Researcher: The target is an archaeal protein containing the N-terminal domain of the transcription regulator TrmB.

Target sequence: MVSMEQVENDMARELMVSMDVIKVYMLLIRKGMLNAREIADELKIDISKVNDALSNLLRDGACIEINGRYEALNPRFAVTNMYRMLCLRMNREVKRNERIDGIASILEKVYDDARR

Starting antibody Fv, numbered sequentially along each chain: VH: QVQLTESGPGLVAPSQSLSITCTVSGFSFTDGIDHWVRQPPGKGLEWLVVIWLDGDTDYNSALKSRLSISKDNSKSQVFLKMNSLQTDDTAMYYCARSFGNIYWGQGTTLTVSS VL: DIELTQSPATLSVTPGDSVSLSCRASQSVGSDLHWYQQKSHESPRLLIKYADELESGIPSRFSGSGSGTDFTLSINSVETEDFGMYFCQQSDDTPYTFGGGTKLEIK

A model of the two together, with the target as the first chain:
Amino acid sequence: MVSMEQVENDMARELMVSMDVIKVYMLLIRKGMLNAREIADELKIDISKVNDALSNLLRDGACIEINGRYEALNPRFAVTNMYRMLCLRMNREVKRNERIDGIASILEKVYDDARR
Amino acid sequence: QVQLTESGPGLVAPSQSLSITCTVSGFSFTDGIDHWVRQPPGKGLEWLVVIWLDGDTDYNSALKSRLSISKDNSKSQVFLKMNSLQTDDTAMYYCARSFGNIYWGQGTTLTVSS
Amino acid sequence: DIELTQSPATLSVTPGDSVSLSCRASQSVGSDLHWYQQKSHESPRLLIKYADELESGIPSRFSGSGSGTDFTLSINSVETEDFGMYFCQQSDDTPYTFGGGTKLEIK
Repeated sequence: MVSMEQVENDMARELMVSMDVIKVYMLLIRKGMLNAREIADELKIDISKVNDALSNLLRDGACIEINGRYEALNPRFAVTNMYRMLCLRMNREVKRNERIDGIASILEKVYDDARR
Repeated sequence: QVQLTESGPGLVAPSQSLSITCTVSGFSFTDGIDHWVRQPPGKGLEWLVVIWLDGDTDYNSALKSRLSISKDNSKSQVFLKMNSLQTDDTAMYYCARSFGNIYWGQGTTLTVSS
Repeated sequence: DIELTQSPATLSVTPGDSVSLSCRASQSVGSDLHWYQQKSHESPRLLIKYADELESGIPSRFSGSGSGTDFTLSINSVETEDFGMYFCQQSDDTPYTFGGGTKLEIK
């Protein structure tokens, strides 16, 4: 049985990002568009760490910014984009990754359910 | 509890075709990344094929011309077909699913004999 | 195809011994290497996934290490139930491949 805690940990490991990045992304897919203060309040972490995480997500094509608010891209694209960017930074060939594909699909269901 | 169960014909004559079904139960998602793997008696494991979440497939290159994989997520079933069977295709055939975790079936025996 | 070479082919030990099994890949597989145990007439049993992640339900005397091309499965204080075949499998690139195995047997 796959828990969300396991998915988040696997995601952080496979994408080589901090748990702050994962937590910010997960909040955005569940709650929709939020600004940095709303994210910091909800996650109870320092706003400077939220801004660092948002910068990471923006750079890797996992979210977009509209007038100071941030919206997650669908995990099917966002998780794949983050993985592709990691491969490029590490000078590695981009190829199918079983764990990444599974994570993207699991999170897409969370994303879709939150928009119903 | 997740369970994968293979079912197939057991005994088949040379030159005929194989069809094996993997049925997935106890799994809270409707899909996964599905594989077929075989093991000839007393020998090692040989990976055959994967079907990815988007439906793309990759095959063992030595067997590609004889293999096909498909699935029906509405029935939680994964299918392996293999044409032009030979006696050295005799093996235990396993399905496996990767989706967060990795799950294996118990295997089904195929004997190819005249 | 990525070849996985396991050594030794056979390892004879007494219960209580600690052992290490080697798997070497013909090219880097990153951390996409998994370890299985297989006892006679049974399905493979996953022990370690992604080089060093212990599978749920597997005793902590099992551990994995390595990355790239060189990987090790360690068993601290072998128990009688541990005798059997051990093999590695890579999932870095298709076709996925398995090592030839190491037989762990009682001395």

All structures and binding outcomes here are computed predictions, not assay measurements.

Suppose heavy Y103F is present. Does the antibody become a poorer binder?

Modeller: Yes, it is predicted to be poorer. Tyr103, in CDR-H3, only grazes the target's Met1 and Val2, and phenylalanine makes no lasting contact. The missing hydroxyl may matter, but such faint contacts do not explain why.

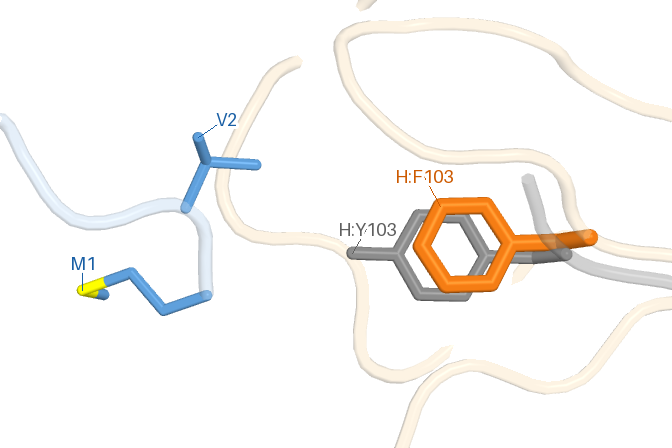
Heavy Y103F near target Met1 and Val2, with the old side chain gray, the new one orange and target residues blue. Each close-up shows one of several predicted models, with close polar atoms joined by dashes; some don't hold up in repeat predictions, and the text doesn't count them.

Researcher: Up, down or flat: how does heavy I33G affect binding?

Modeller: Sharply down, in the prediction. Ile33, in CDR-H1, rests against the target's helical Glu98, and with glycine there is no reliable bound arrangement. Removing the side chain probably takes away support for that glutamate and loosens the loop.

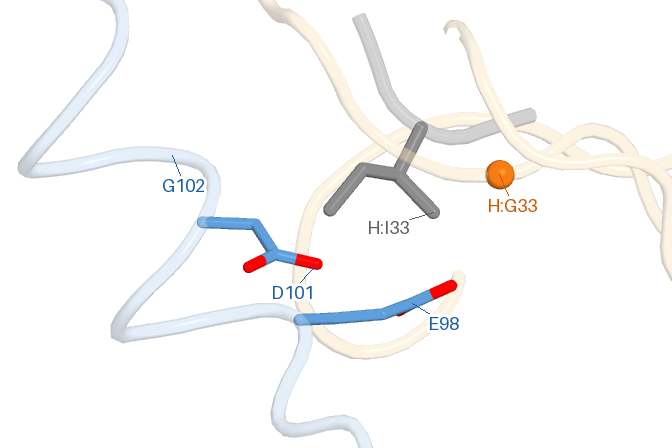
Heavy I33G with target Glu98, Asp101 and Gly102.

Researcher: Is binding lower or higher after heavy L53Y?

Modeller: Predicted binding is much lower. Leu53, in CDR-H2, lies against the target's Asp101. Tyrosine keeps that contact and reaches target Arg76, Ala104 and Ser105. However, heavy Phe99 leaves target Gly102, and light Tyr50 loses its backbone hydrogen bond with target Arg13. The larger ring seems to gain local contact by disturbing the wider fit.

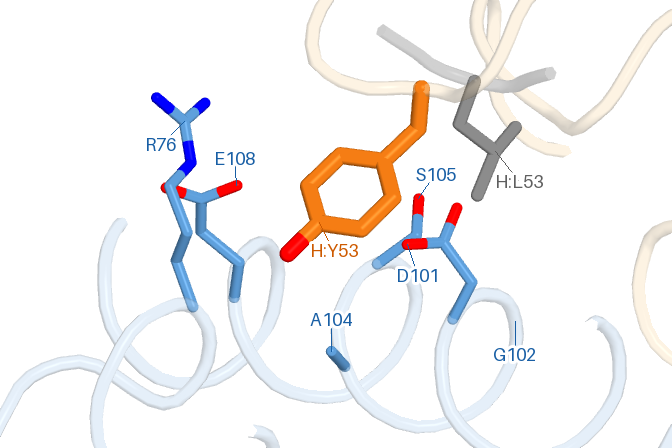
Heavy L53Y with target Arg76, Asp101, Ala104 and Ser105.

Researcher: What happens to binding in the heavy H35L variant?

Modeller: It is expected to fall steeply. His35, in CDR-H1, hydrogen-bonds to the target's Glu98, and the leucine variant has no dependable placement. Leucine cannot supply that bond, so it probably leaves the carboxylate short of a polar partner.

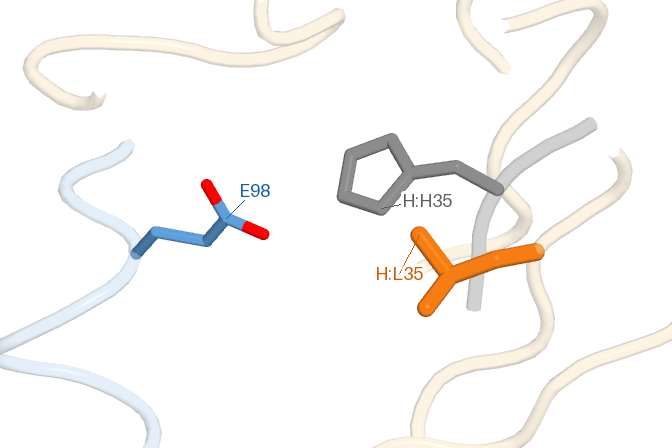
Heavy H35L, laid onto the earlier design's pose, with target Glu98.

Researcher: With heavy S98I, would the antibody bind more poorly?

Modeller: Yes, far more poorly by prediction. Heavy Ser98, in CDR-H3, also hydrogen-bonds to target Glu98. With isoleucine, the position of the antibody becomes uncertain. A branched hydrocarbon in place of a small hydroxyl plausibly both removes the bond and crowds the glutamate.

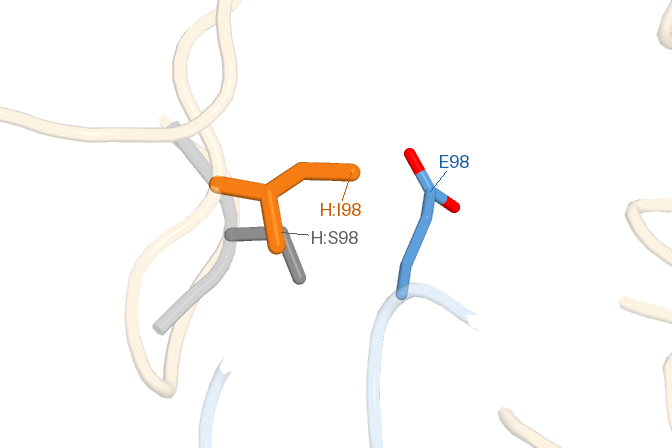
Heavy S98I with target Glu98.

Researcher: Does light D92Y send binding up, down or nowhere?

Modeller: Computed binding goes a long way down. Asp92, in CDR-L3, forms a salt bridge with Lys95 in a target loop, whereas tyrosine only brushes it. Light Asp93 picks up the lysine, but light Tyr96 loses its hydrogen bond to target Glu98. The neighbouring acid apparently cannot make up for the one removed.

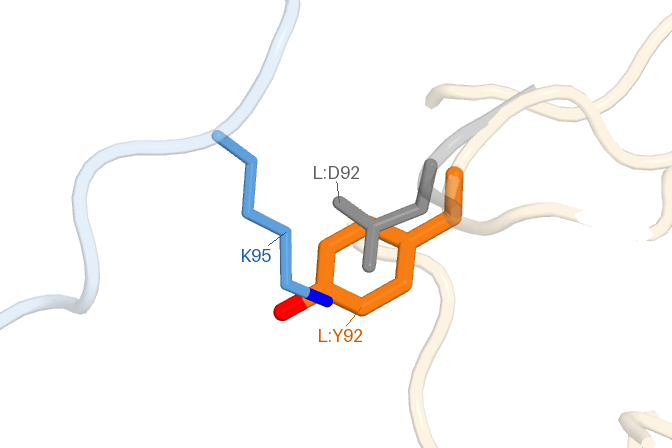
Light D92Y with target Lys95.

Researcher: After heavy F99L, is binding lower or higher?

Modeller: Higher, as modelled. Phe99, in CDR-H3, lies across the target's Gly102, Ser105 and Ile106. Leucine keeps Gly102 and Ile106 while giving up Ser105. A smaller hydrophobic side chain may sit more comfortably against this helix. This variant becomes the best design so far, and F99L is carried forward.

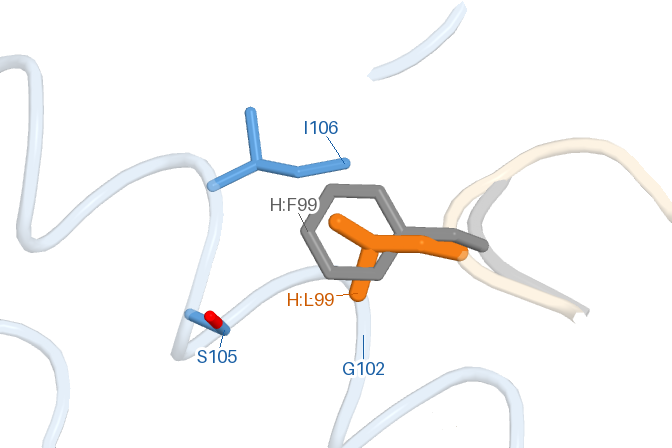
Heavy F99L with target Gly102, Ser105 and Ile106.

Researcher: What becomes of binding with light E53N?

Modeller: It is predicted to drop heavily. Glu53, in CDR-L2, leans on the target's Arg13 and forms salt bridges with Arg13 and Arg99, though it also sits near the like-charged Asp10. Asparagine holds no steady contact, and light Tyr50 loses its backbone bond with Arg13. Attraction to the arginines seems to outweigh any repulsion from the aspartate.

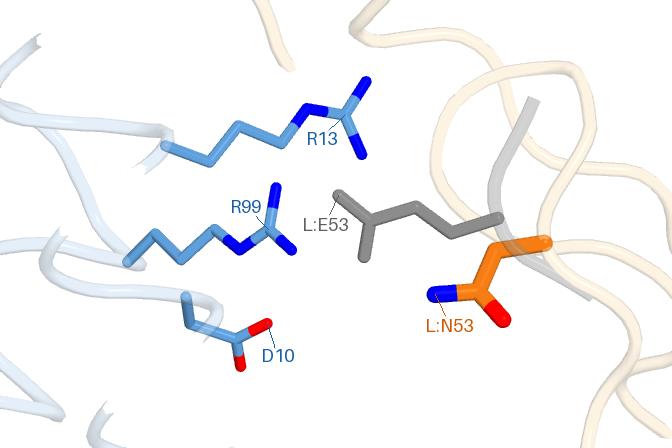
Light E53N with target Asp10, Arg13 and Arg99.

Researcher: Suppose the antibody carries light D92K. Is it a poorer binder?

Modeller: Yes, a much poorer one in the prediction. In the best design so far, Asp92 holds target Lys95 through a salt bridge and a backbone hydrogen bond. With lysine, no convincing complex emerges. Positive charge would now face positive charge, and together with the tyrosine result this suggests that the position needs an acid.

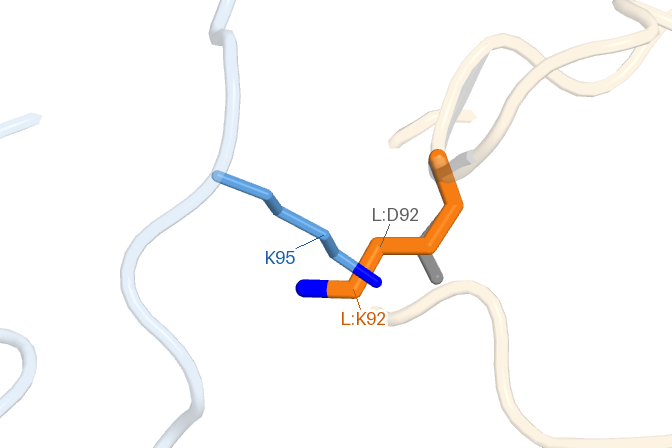
Light D92K, laid onto the earlier design's pose, with target Lys95.

Researcher: Up, down or flat for heavy W52E?

Modeller: Predicted binding is far down. Trp52, in CDR-H2, lies against the target's Arg96 and Glu98, and the glutamate variant has no reliable placement. An acid might seem to suit the arginine, but it removes a broad aromatic surface and probably brings negative charge too near target Glu98 and Asp101.

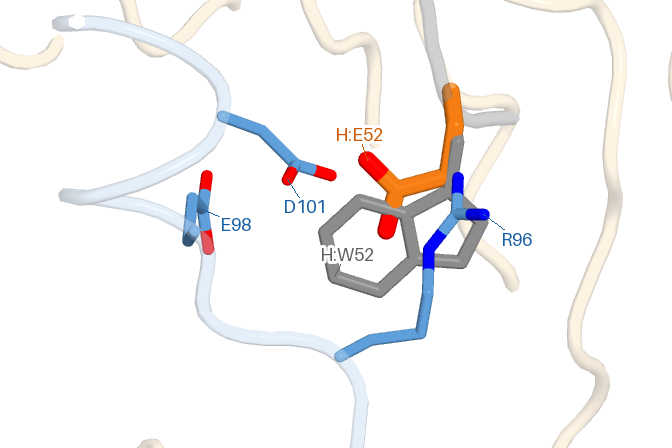
Heavy W52E, laid onto the earlier design's pose, with target Arg96, Glu98 and Asp101.

Researcher: Does heavy D31R leave binding lower or higher?

Modeller: Much lower, as computed. Asp31, in CDR-H1, has no lasting contact with the target, yet arginine leaves the bound arrangement uncertain. Direct contacts do not explain this. A change in loop shape or overall charge is possible.

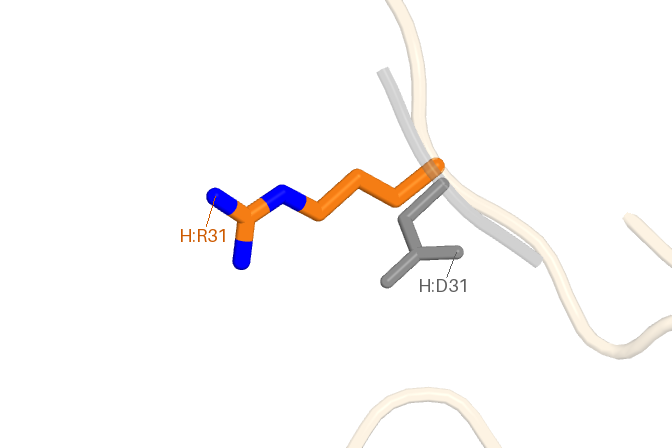
Heavy D31R, laid onto the earlier design's pose, with no target residue close enough to draw.

Researcher: What happens to binding with light E53V?

Modeller: It is expected to fall, though less than with asparagine. Valine gives up the glutamate's salt bridges to target Arg13 and Arg99 and only skims Arg13. A like-charge approach between light Lys49, in the framework, and Arg99 also disappears. That may soften the loss, but the missing acid still appears costly.

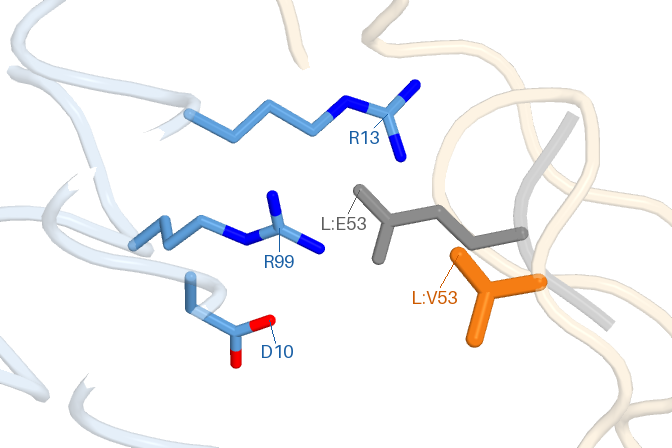
Light E53V with target Asp10, Arg13 and Arg99.

Researcher: Would light G30Y make the antibody a poorer binder?

Modeller: No, it is predicted to be a better one. Gly30, in CDR-L1, makes no steady contact, while tyrosine settles against Arg92 in a target loop. Light Asp32 and Asp92 gain salt bridges to that arginine, and heavy Asn101 hydrogen-bonds to target Gln6. The ring may hold the arginine where the acids can reach it. That seems worth losing heavy Phe29's contact with target Lys109 and light Asp92's backbone bond with target Lys95. G30Y joins F99L in the best design so far.

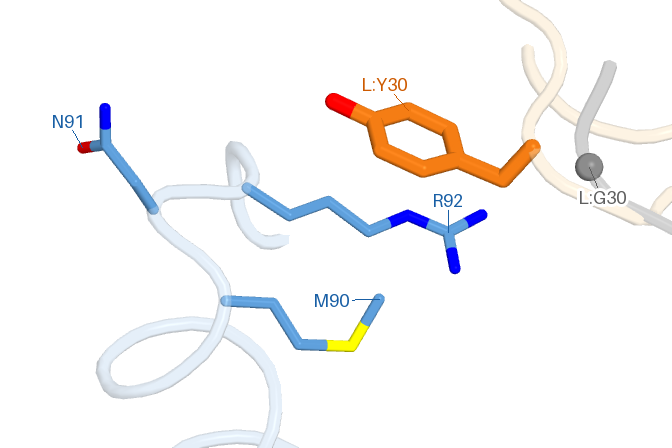
Light G30Y with target Met90, Asn91 and Arg92.

Researcher: Is binding up, down or flat with light Y96L?

Modeller: Down, by prediction. Tyr96, in CDR-L3, hydrogen-bonds to the target's Glu98, while leucine makes no lasting contact. Light Asp92 regains its backbone bond with target Lys95, but that apparently does not repay the loss of the ring and its hydroxyl.

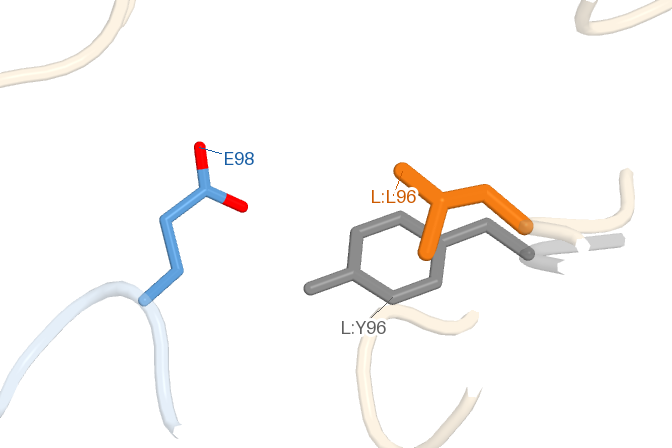
Light Y96L with target Glu98.

Researcher: Is binding lower or higher with light Y50A?

Modeller: Neither; predicted binding is essentially the same. Tyr50, in CDR-L2, rests on the target's Arg99, and alanine only grazes Arg99 and Glu14. Light Glu53 comes near the like-charged Glu14, and light Tyr96 loses its bond to target Glu98. The contacts do not explain why these changes cost so little, but the ring at position 50 appears dispensable. The best design so far keeps its tyrosine.

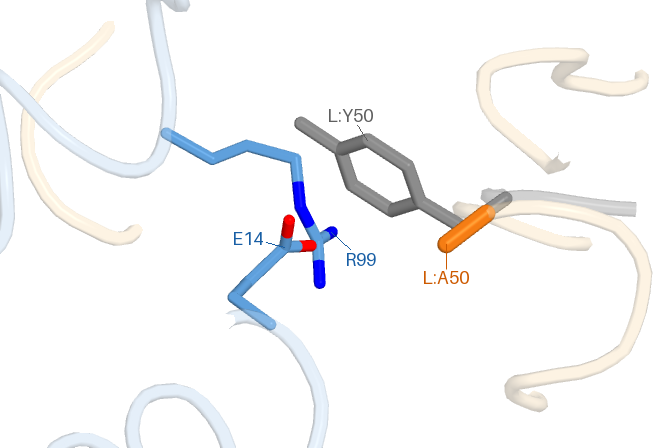
Light Y50A with target Glu14 and Arg99.

Researcher: What does heavy L99Q do to binding?

Modeller: It is expected to lower it. Leu99 covers target Gly102 and Ile106, whereas glutamine makes no steady contact. Heavy Phe29 also leaves Ile106, and the hydrogen bonds from heavy Asn101 to target Gln6 and from light Tyr96 to target Glu98 disappear. Since phenylalanine also engages this patch, the amide is probably too polar for it.

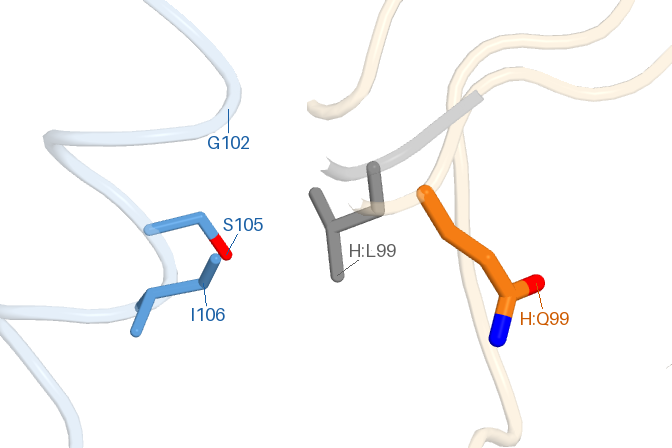
Heavy L99Q with target Gly102, Ser105 and Ile106.

Researcher: Suppose heavy L53G is present. Is the antibody a poorer binder?

Modeller: Yes, poorer as modelled. Glycine loses the leucine's contact with target Asp101. Heavy Trp52 gains contact with target Asn97 and Asp101, but heavy Phe29 and Leu99 both leave target Ile106, and heavy Asn101 lets go of target Gln6. With tyrosine also unfavorable, a medium-sized side chain seems to seat the antibody best.

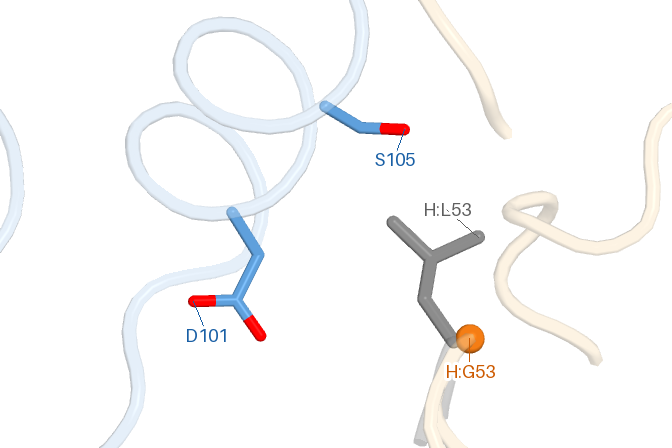
Heavy L53G with target Asp101 and Ser105.

Researcher: Up, down or flat: how does light E53F affect binding?

Modeller: Steeply down, in the prediction. Phenylalanine still lies against target Arg13 but cannot form the glutamate's salt bridges with Arg13 and Arg99. Light Tyr96 also loses its bond to target Glu98. As with asparagine and valine, the likely problem is the missing negative charge.

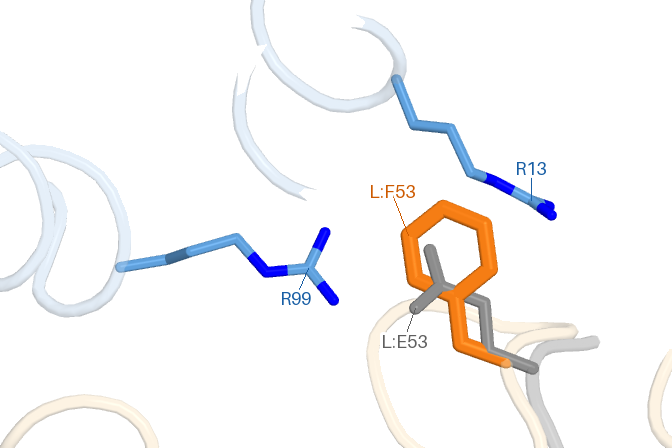
Light E53F with target Arg13 and Arg99.

Researcher: Which design is best overall?

Modeller: The one with heavy F99L + light G30Y. It is predicted to bind far better than the starting antibody, and its interface is modelled with confidence.

Final sequence: VH: QVQLTESGPGLVAPSQSLSITCTVSGFSFTDGIDHWVRQPPGKGLEWLVVIWLDGDTDYNSALKSRLSISKDNSKSQVFLKMNSLQTDDTAMYYCARSLGNIYWGQGTTLTVSS VL: DIELTQSPATLSVTPGDSVSLSCRASQSVYSDLHWYQQKSHESPRLLIKYADELESGIPSRFSGSGSGTDFTLSINSVETEDFGMYFCQQSDDTPYTFGGGTKLEIK

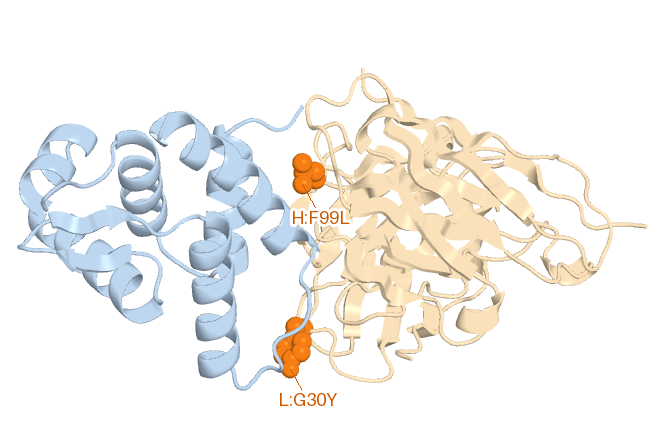
The whole final complex, with the target pale blue, the antibody pale orange and the side chains that differ from the start as orange spheres.

Researcher: What does this target want from a binder?

Modeller: The predictions favor surrounding target Glu98 with hydrogen-bond donors, at heavy His35, heavy Ser98 and light Tyr96, and with close packing from heavy Ile33 and Trp52. Along the same target helix, they favor medium-sized hydrophobic side chains: heavy Leu53 against Asp101, and heavy Leu99 against Gly102 and Ile106.

They also favor acids facing the target's basic residues: light Glu53 for Arg13 and Arg99, and light Asp92 for Lys95 and Arg92. An aromatic ring at light 30 adds packing against Arg92. Heavy Asp54 and Asp56 pair with target Arg96, though no variant tests them.

The changes to avoid, by these predictions, are replacing the donors around Glu98 with hydrocarbons, stripping away the packing beside it, neutralizing or reversing the light-chain acids at 53 and 92, putting a bulky ring or glycine at heavy 53, and making heavy 99 polar. Light Tyr50 tolerates alanine, whereas heavy Asp31 and Tyr103 are better kept despite having little or no contact with the target.